Q: The target is a response regulator from Telluribacter, possibly just one domain of it: MIKNCLLIDDDIEDNFLFASALQEVAPSMVLDIEDSSVRALKRLQQDHQYCPELIFLDLNMPVLDGKECLVELRKIERFKKVPIIIYSTSSYKKDIVETEQLGSSGYIIKPSGYKEIVAKLREALYSFSGTDTKNTMDAGSI

The starting design is a 71-residue minibinder: MEELEILFAELLKDREARQYYYREMAGNAPIIYKLIKGEDLSEEEEEKLKKAFKKALKKAKKLRKEREKKQ

Modelled complex:
């Protein structure tokens, strides 16, 4: 079970909305937010005991942008298999394709409404629950 | 609203207070969305946010004072 996640995003207002939505979806999830990609990357490179199990990553950040951050994260051995989901206002297909090629695990276009943020986070967390026993049999199949 | 906006501005400047808010006080409260989008808040909604922001700011201040004593 995923017990903790990290959001890397320099937009403080978006961070408040994300935190509120995540609390609604997964109240027992431990959320860390880093509002500096440079600080986040240094922490992840230097603190080997800090192991977020899921990372949400914004693209448009100063100094070290999200694509650069994604590349550096995937160089870290313990994060080669950790889901990294892009969480960005960008809807450009080039960004979606390019981040996938760089090793992202998913891409969420930041919704404009709170309910939609909740729905996107619920969907993302469900995707990484890892259950193969999704019960199609409960829908009346044998 | 003026007090709530002042508290929010303080929270925006205080990373430690924001970390406390995110982990402990970010509950099921679409009220923060209303504040950010400039929508009207009821008196009850406003009081809920003020209480949460004050608690986060107070907690961060207390923790900083404890660290300073150990220097």
């Amino acid at each position: 079970m995923i017990k903790n996640c990290l959001l890397i995003d320099d937009d403080i207002e978006d961070n408040f909305l994300f935190a509120s939505a995540l609390q609604e979806v997964a109240p027992s999830m431990v959320l860390d937010i880093e509002d500096s990609s440079v600080r986040a990357l240094k922490r992840l490179q230097q603190d080997h005991q800090y192991c977020p199990e899921l990372i949400f990553l914004d693209l448009n950040m100063p100094v070290l942008d999200g694509k650069e951050c994604l590349v550096e994260l995937r160089k870290i051995e313990r994060f080669k298999k950790v889901p990294i989901i892009i969480y960005s206002t960008s809807s450009y297909k080039k960004d979606i394709v390019e981040t996938e090629q760089l090793g992202s695990s998913g891409y969420i276009i930041k919704p404009s409404g709170y309910k939609e943020i909740v729905a996107k986070l619920r969907e993302a967390l469900y995707s990484f629950s890892g259950t193969d026993t999704k019960n199609t049999m409960d829908a009346g199949s044998i | 609203m003026e007090e709530l906006e002042i508290l929010f501005a303080e929270l925006l400047k205080d990373r430690e207070a924001r970390q406390y808010y995110y982990r402990e006080m970010a509950g099921n409260a679409p009220i923060i969305y209303k504040l950010i989008k400039g929508e009207d808040l009821s008196e009850e909604e406003e009081e809920k946010l003020k209480k949460a922001f004050k608690k986060a700011l107070k907690k961060a201040k207390k923790l900083r004072k404890e660290r300073e004593k150990k220097q």

Where do they meet?

A: Mostly along the target helix bearing Ile12, Glu13, Phe16 and Leu17, flanked by a strand around Asp32 and Ile33 and a patch around Tyr114. The binder's first three helices surround the target's Phe16. All structures and outcomes here are model predictions, untested by experiment.

Q: Tell me whether binder Tyr22 to Glu, in helix 2, with Ile32 to Arg, in helix 3, helps or harms predicted binding.

A: It harms it greatly. Both original residues lie against target Phe16, and Tyr22 also covers the target's Asn15, Ala19 and Ile33. The variant cannot be placed reliably, perhaps because charges suit this largely nonpolar surface poorly.

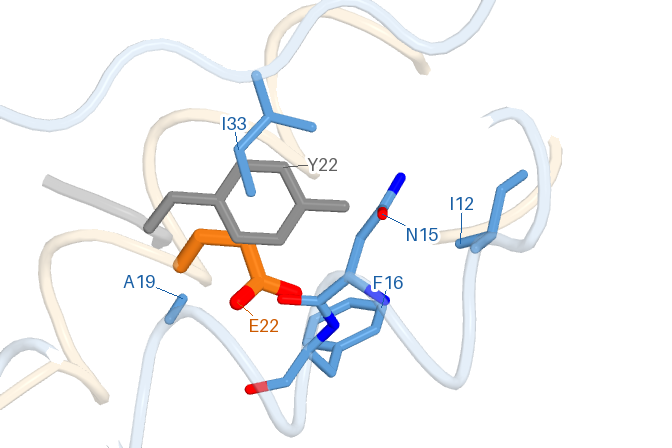
Tyr22 to Glu, overlaid on the earlier pose near target Phe16 and Ile33, with the old side chain gray, the new one orange and target residues blue. Only one of the repeated predictions is pictured each time, with dashes for its possible hydrogen bonds; the text counts only contacts that most of the models share.

Q: Does Tyr22 to Thr alone hurt predicted binding?

A: Yes, badly. Again no dependable binding arrangement emerges. Threonine is probably too short to span the surface that the ring covers.

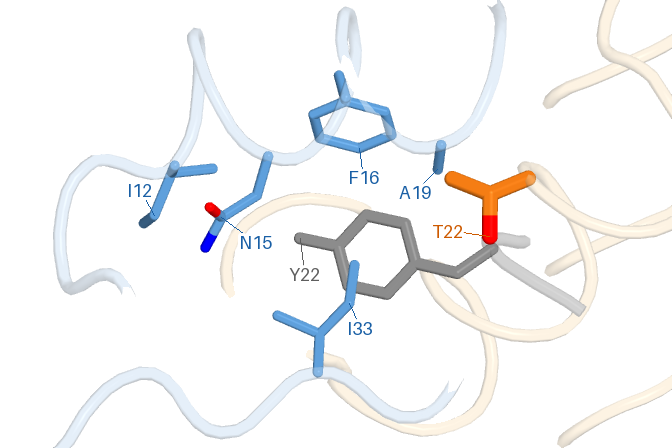
Tyr22 to Thr, with target Asn15, Phe16, Ala19 and Ile33.

Q: Claim: Tyr22 to Gln with Tyr33 to Met, in helix 3, makes a better binder. Agree?

A: Disagree; it is predicted to bind worse, and its placement is uncertain. Binder Tyr33 rests against target Leu17, Gly113 and Tyr114 and hydrogen-bonds to the backbone of target Ser112. Both rings go at once, so either loss could be responsible.

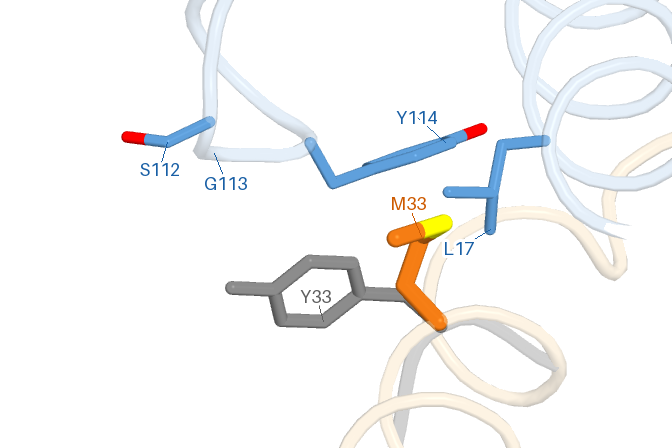
Tyr33 to Met, overlaid on the earlier pose near target Leu17, Ser112 and Tyr114.

Q: Do Leu12 to Lys, in helix 1, and Ala26 to Phe, in the loop after helix 2, help or harm?

A: They help predicted binding greatly, and this becomes the working design. Lysine keeps leucine's contact with target Ile12 and adds a salt bridge to target Glu13. Phe26 trades alanine's contact with target Ala19 and backbone hydrogen bond to target Ser20 for contact with target Gln23, while binder Ala29 settles against Ser20. Either substitution could drive the gain.

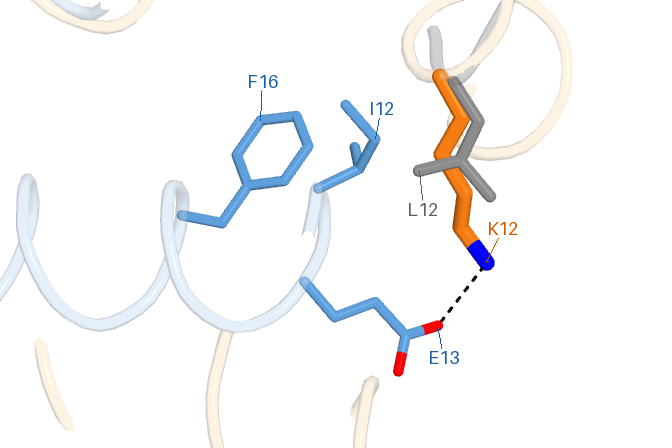
Leu12 to Lys, with target Ile12, Glu13 and Phe16.

Q: Do Gln19 to Asn and Arg23 to Tyr, both in helix 2, hurt?

A: Yes, predicted binding falls. The shorter asparagine loses glutamine's hydrogen bond to the backbone of target Ile33, and tyrosine gives up arginine's salt bridge to target Asp32. Binder Phe26 also leaves target Gln23. A looser hold on the target's strand may explain it.

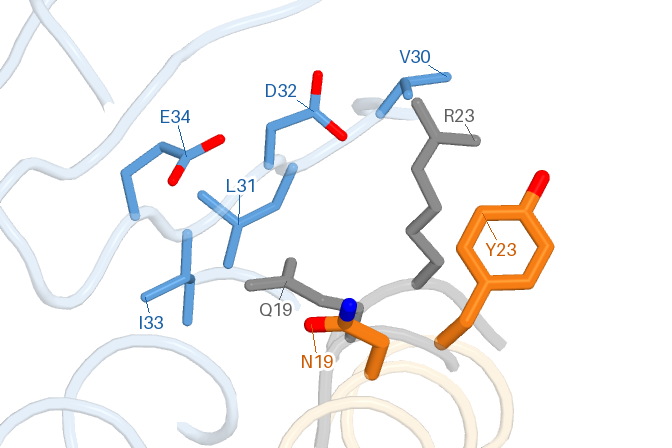
Gln19 to Asn and Arg23 to Tyr, beside the target strand around Asp32 and Ile33.

Q: Claim: Met25 to Glu, in the loop, with Tyr33 to Phe beats the working design. Agree?

A: Disagree; modelled binding is worse. Glutamate loses methionine's faint contact with target Gln23. Phenylalanine still meets target Leu17 and Tyr114 and adds Gly113. The Ser112 hydrogen bond is already absent from this working design, so the contacts explain little.

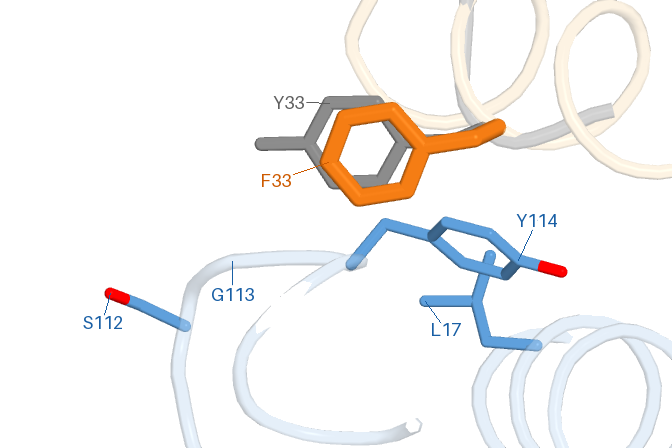
Tyr33 to Phe, with target Leu17, Ser112, Gly113 and Tyr114.

Q: Does Tyr33 to Phe with Ile36 to Met, also in helix 3, help or harm?

A: It harms predicted binding. Phe33 keeps target Leu17 and Tyr114, and Met36 keeps target Glu13 and Leu17. In the binder's loop, Met25 takes over the side-chain contact with target Gln23, and Phe26 hydrogen-bonds to it through backbone. No obvious loss accounts for the decline.

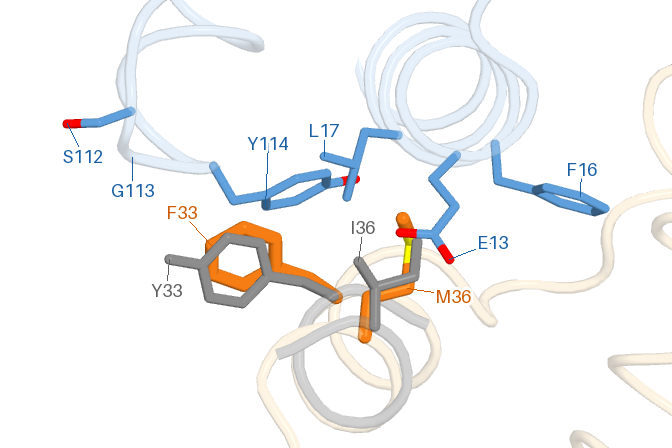
Tyr33 to Phe and Ile36 to Met, with target Glu13, Leu17 and Tyr114.

Q: Does Ala29 to Gly, early in helix 3, hurt?

A: No, it helps predicted binding and joins the working design. Alanine sits against target Ser20 and Tyr114, which glycine only grazes. Binder Pro30 now reaches Tyr114, and Met25 replaces Phe26 against target Gln23. Removing the methyl group may let the neighboring residues settle better.

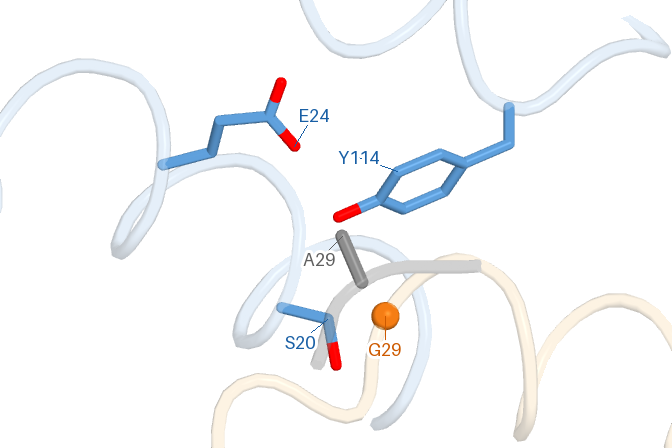
Ala29 to Gly, with target Ser20, Glu24 and Tyr114.

Q: Claim: Phe8 to Leu, in helix 1, with Tyr33 to Arg is an improvement. Agree?

A: Disagree; it is expected to bind worse. Leucine still touches target Phe16. Arginine keeps target Leu17 and Tyr114 but loses Gly113 and the Ser112 hydrogen bond, which Tyr33 makes again in this working design. Binder Lys12 also slips from target Ile12, and Pro30 from Tyr114, suggesting a poorer overall fit.

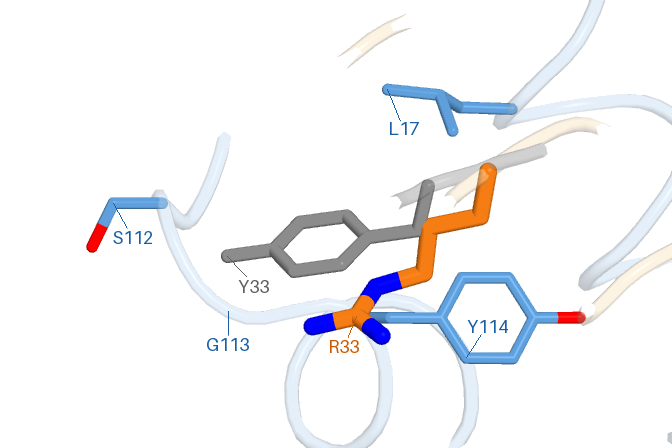
Tyr33 to Arg, with target Leu17, Ser112, Gly113 and Tyr114.

Q: Tell me whether Lys12 to Gln with Ile36 to Val helps or harms.

A: It harms modelled binding. Glutamine stays against target Ile12 but, being neutral, forms no salt bridge with target Glu13. Valine retains target Glu13 and Leu17. The missing charge is a plausible cause, though the smaller valine may contribute.

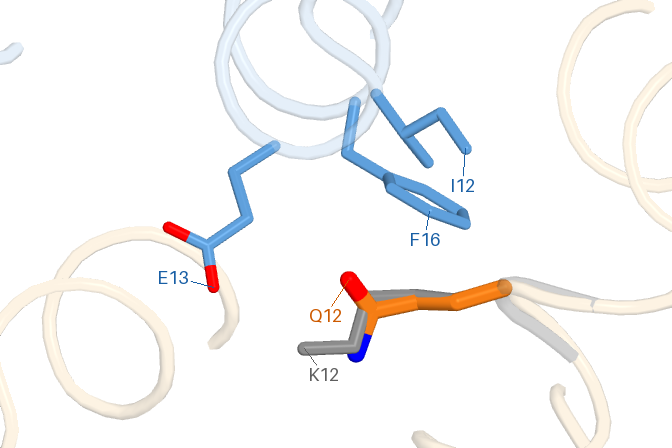
Lys12 to Gln, with target Ile12, Glu13 and Phe16.

Q: Does Arg18 to Phe, in helix 2, with Gly29 to His hurt?

A: Yes, predicted binding drops sharply. Phenylalanine keeps target Phe16 but trades Ile12 and the Asp35 salt bridge for the target's Asn15 and Ile33. Binder Tyr22 shifts off Asn15 and Phe16 toward the strand, and Gln19 loses its hydrogen bond. New links, including a backbone hydrogen bond between His29 and target Ser20 and a salt bridge from binder Arg15 to Asp35, apparently cannot compensate.

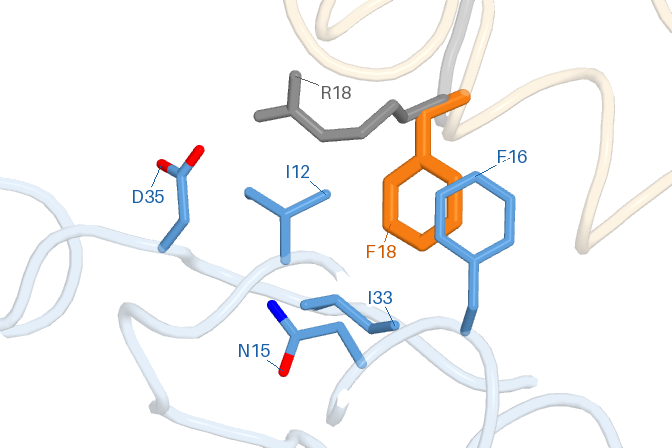
Arg18 to Phe, with target Ile12, Phe16, Ile33 and Asp35.

Q: Claim: Tyr33 to Phe on its own improves the working design. Agree?

A: Disagree; it is predicted to bind far worse, with no trustworthy placement. Only the hydroxyl is removed, so its hydrogen bond to target Ser112 may matter here. That cannot explain the earlier Phe33 variants, whose parent lacks the bond.

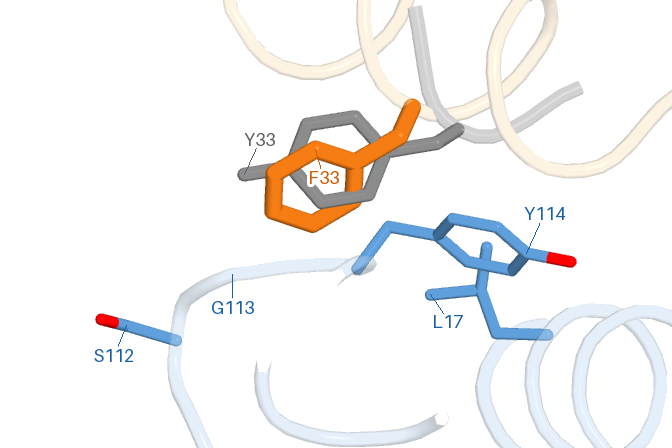
Tyr33 to Phe, beside target Leu17, Ser112 and Tyr114.

Q: Does Ala56 to Ser, in helix 4, help or harm?

A: It harms predicted binding severely, leaving the binder's position uncertain. Ala56 has no lasting contact with the target, so the interface offers no explanation. Serine favors helices less and might unsettle the binder's fold.

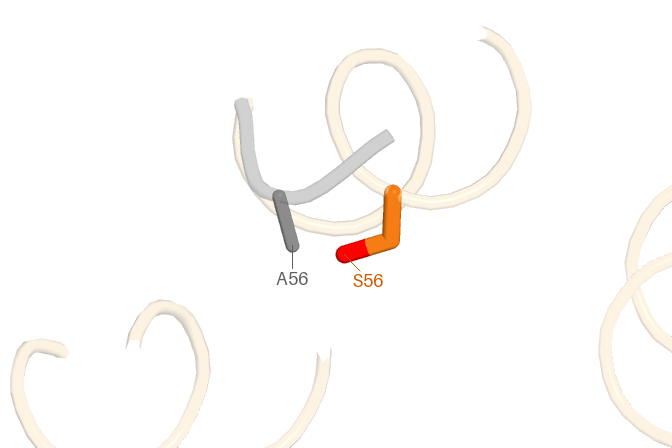
Ala56 to Ser, with no target residue near enough to show.

Q: Does Lys12 to Ala hurt?

A: Yes, modelled binding weakens. Alanine only brushes target Ile12 and cannot pair with target Glu13, while binder Phe26 replaces Met25 at target Gln23. This lone substitution suggests that lysine's length, charge or both are useful.

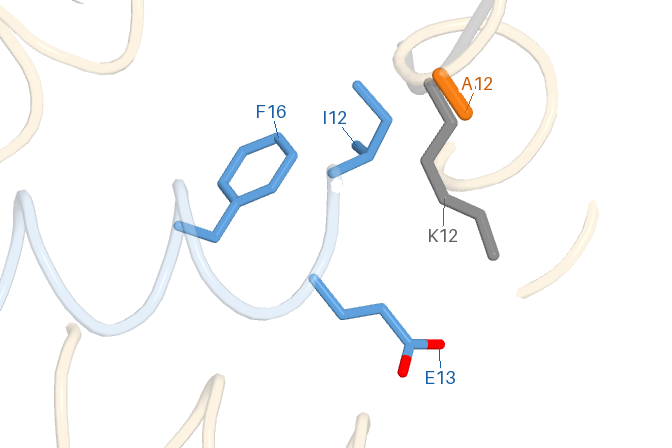
Lys12 to Ala, with target Ile12, Glu13 and Phe16.

Q: Claim: Arg23 to Ile with Glu24 to Tyr, in the loop, binds better. Agree?

A: Disagree; predicted binding is about equal, and the working design stays. The salt bridge to target Asp32 goes, as does binder Glu24's backbone hydrogen bond to target Gln23. Ile23 only skims that glutamine, Tyr24 finds no stable partner, and Phe26 again replaces Met25 there. The lost bonds seem dispensable, at least in this combination.

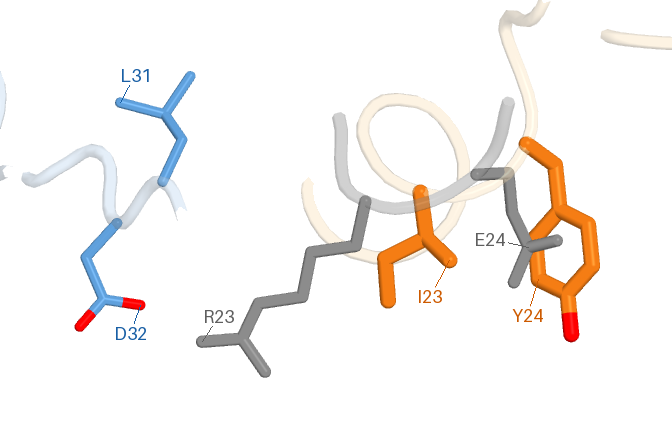
Arg23 to Ile and Glu24 to Tyr, with target Leu31 and Asp32.

Q: Do Lys12 to Asp and Gln19 to Met help or harm?

A: They harm predicted binding greatly. Aspartate scarcely reaches target Ile12 and swaps the salt bridge for a probably repulsive charge near target Glu13. Methionine loses the hydrogen bond to target Ile33, and binder Met25 leaves target Gln23. Binder Arg15 gains salt bridges to target Glu34 and Asp35, apparently too little to offset this.

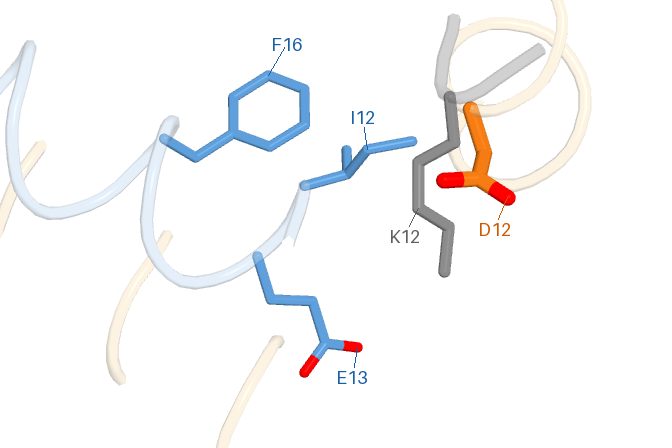
Lys12 to Asp, with target Ile12, Glu13 and Phe16.

Q: Does Phe8 to Val with Arg23 to Met hurt?

A: Yes, expected binding falls steeply. Valine no longer reaches target Phe16, and methionine loses the salt bridge to target Asp32. Since another variant tolerates losing that bridge, uncovering Phe16 is the likelier cause, though neither substitution is tried alone.

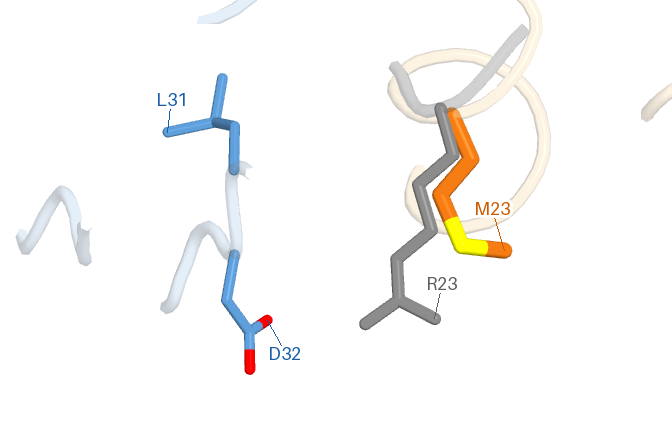
Arg23 to Met, with target Leu31 and Asp32.

Q: Claim: Glu5 to Lys, in helix 1, with Met25 to Ser makes a better binder. Agree?

A: Agree; it is predicted to bind better and becomes the working design. Serine keeps methionine's contact with target Gln23, and binder Arg23 gains a hydrogen bond to the backbone of target Leu31. Neither residue at position 5 holds onto the target, though lysine might suit this acidic site from a distance. The credit cannot be divided.

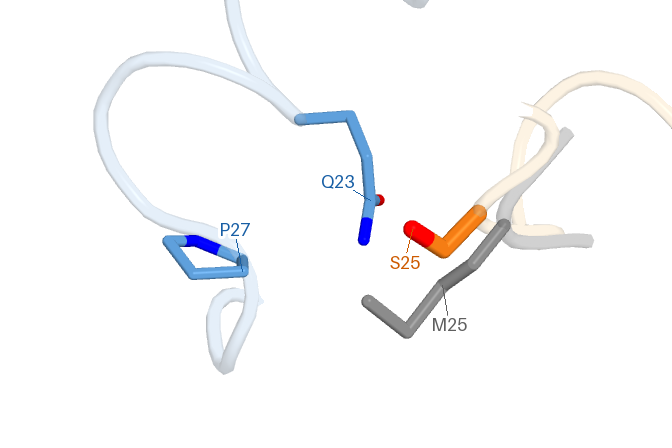
Met25 to Ser, with target Gln23 and Pro27.

Q: Does Tyr21 to Arg, in helix 2, with Ile32 to Val help or harm?

A: It harms modelled binding greatly. Both original residues press against target Phe16. Arginine keeps that contact and hydrogen-bonds to the backbone of target Asn15, but valine hardly reaches Phe16, and binder Arg23 loses its bond to target Leu31. The nonpolar enclosure of Phe16 probably loosens.

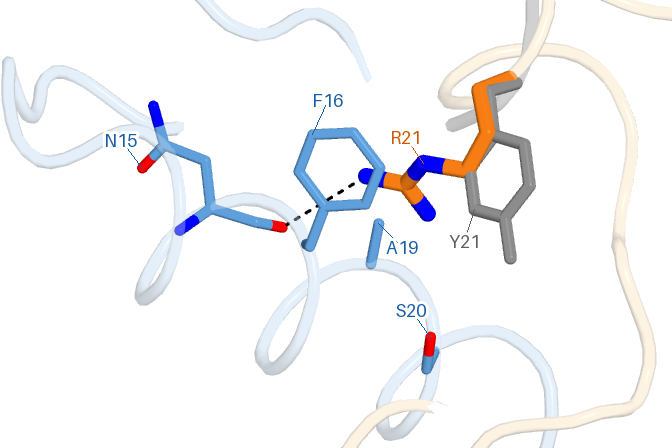
Tyr21 to Arg, with target Asn15, Phe16, Ala19 and Ser20.

Q: Which design is best overall?

A: The one carrying Glu5 to Lys, Leu12 to Lys, Met25 to Ser, Ala26 to Phe and Ala29 to Gly, predicted to bind far better than the start, with a confidently modelled interface: MEELKILFAELKKDREARQYYYRESFGNGPIIYKLIKGEDLSEEEEEKLKKAFKKALKKAKKLRKEREKKQ

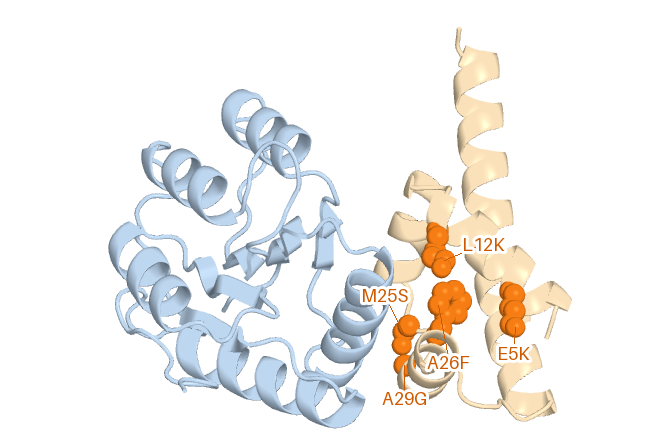
The final complex, with the target pale blue, the binder pale orange and side chains that differ from the start as orange spheres.

Q: What does this target want from a binder?

A: The predictions favor enclosing target Phe16 with large nonpolar or aromatic side chains: binder Phe8, Leu11, Tyr21, Tyr22 and Ile32. Binder Tyr33, hydroxyl included, and Ile36 cover target Leu17, with Tyr33 reaching Ser112 and Tyr114. Lone substitutions give the most direct support for Tyr22, Tyr33, Lys12 and Gly29.

Around that core, they favor long positive side chains facing acids, with binder Lys12 at target Glu13 and Arg18 at target Asp35, plus binder Gln19 bonding to the target strand. Binder position 29 does best with glycine, while Arg23 appears more negotiable.

They argue against shrinking or charging the nonpolar residues around Phe16, replacing either tyrosine at 22 or 33, putting an acid opposite Glu13, and assuming that a residue away from the interface, such as binder Ala56, is safe to change.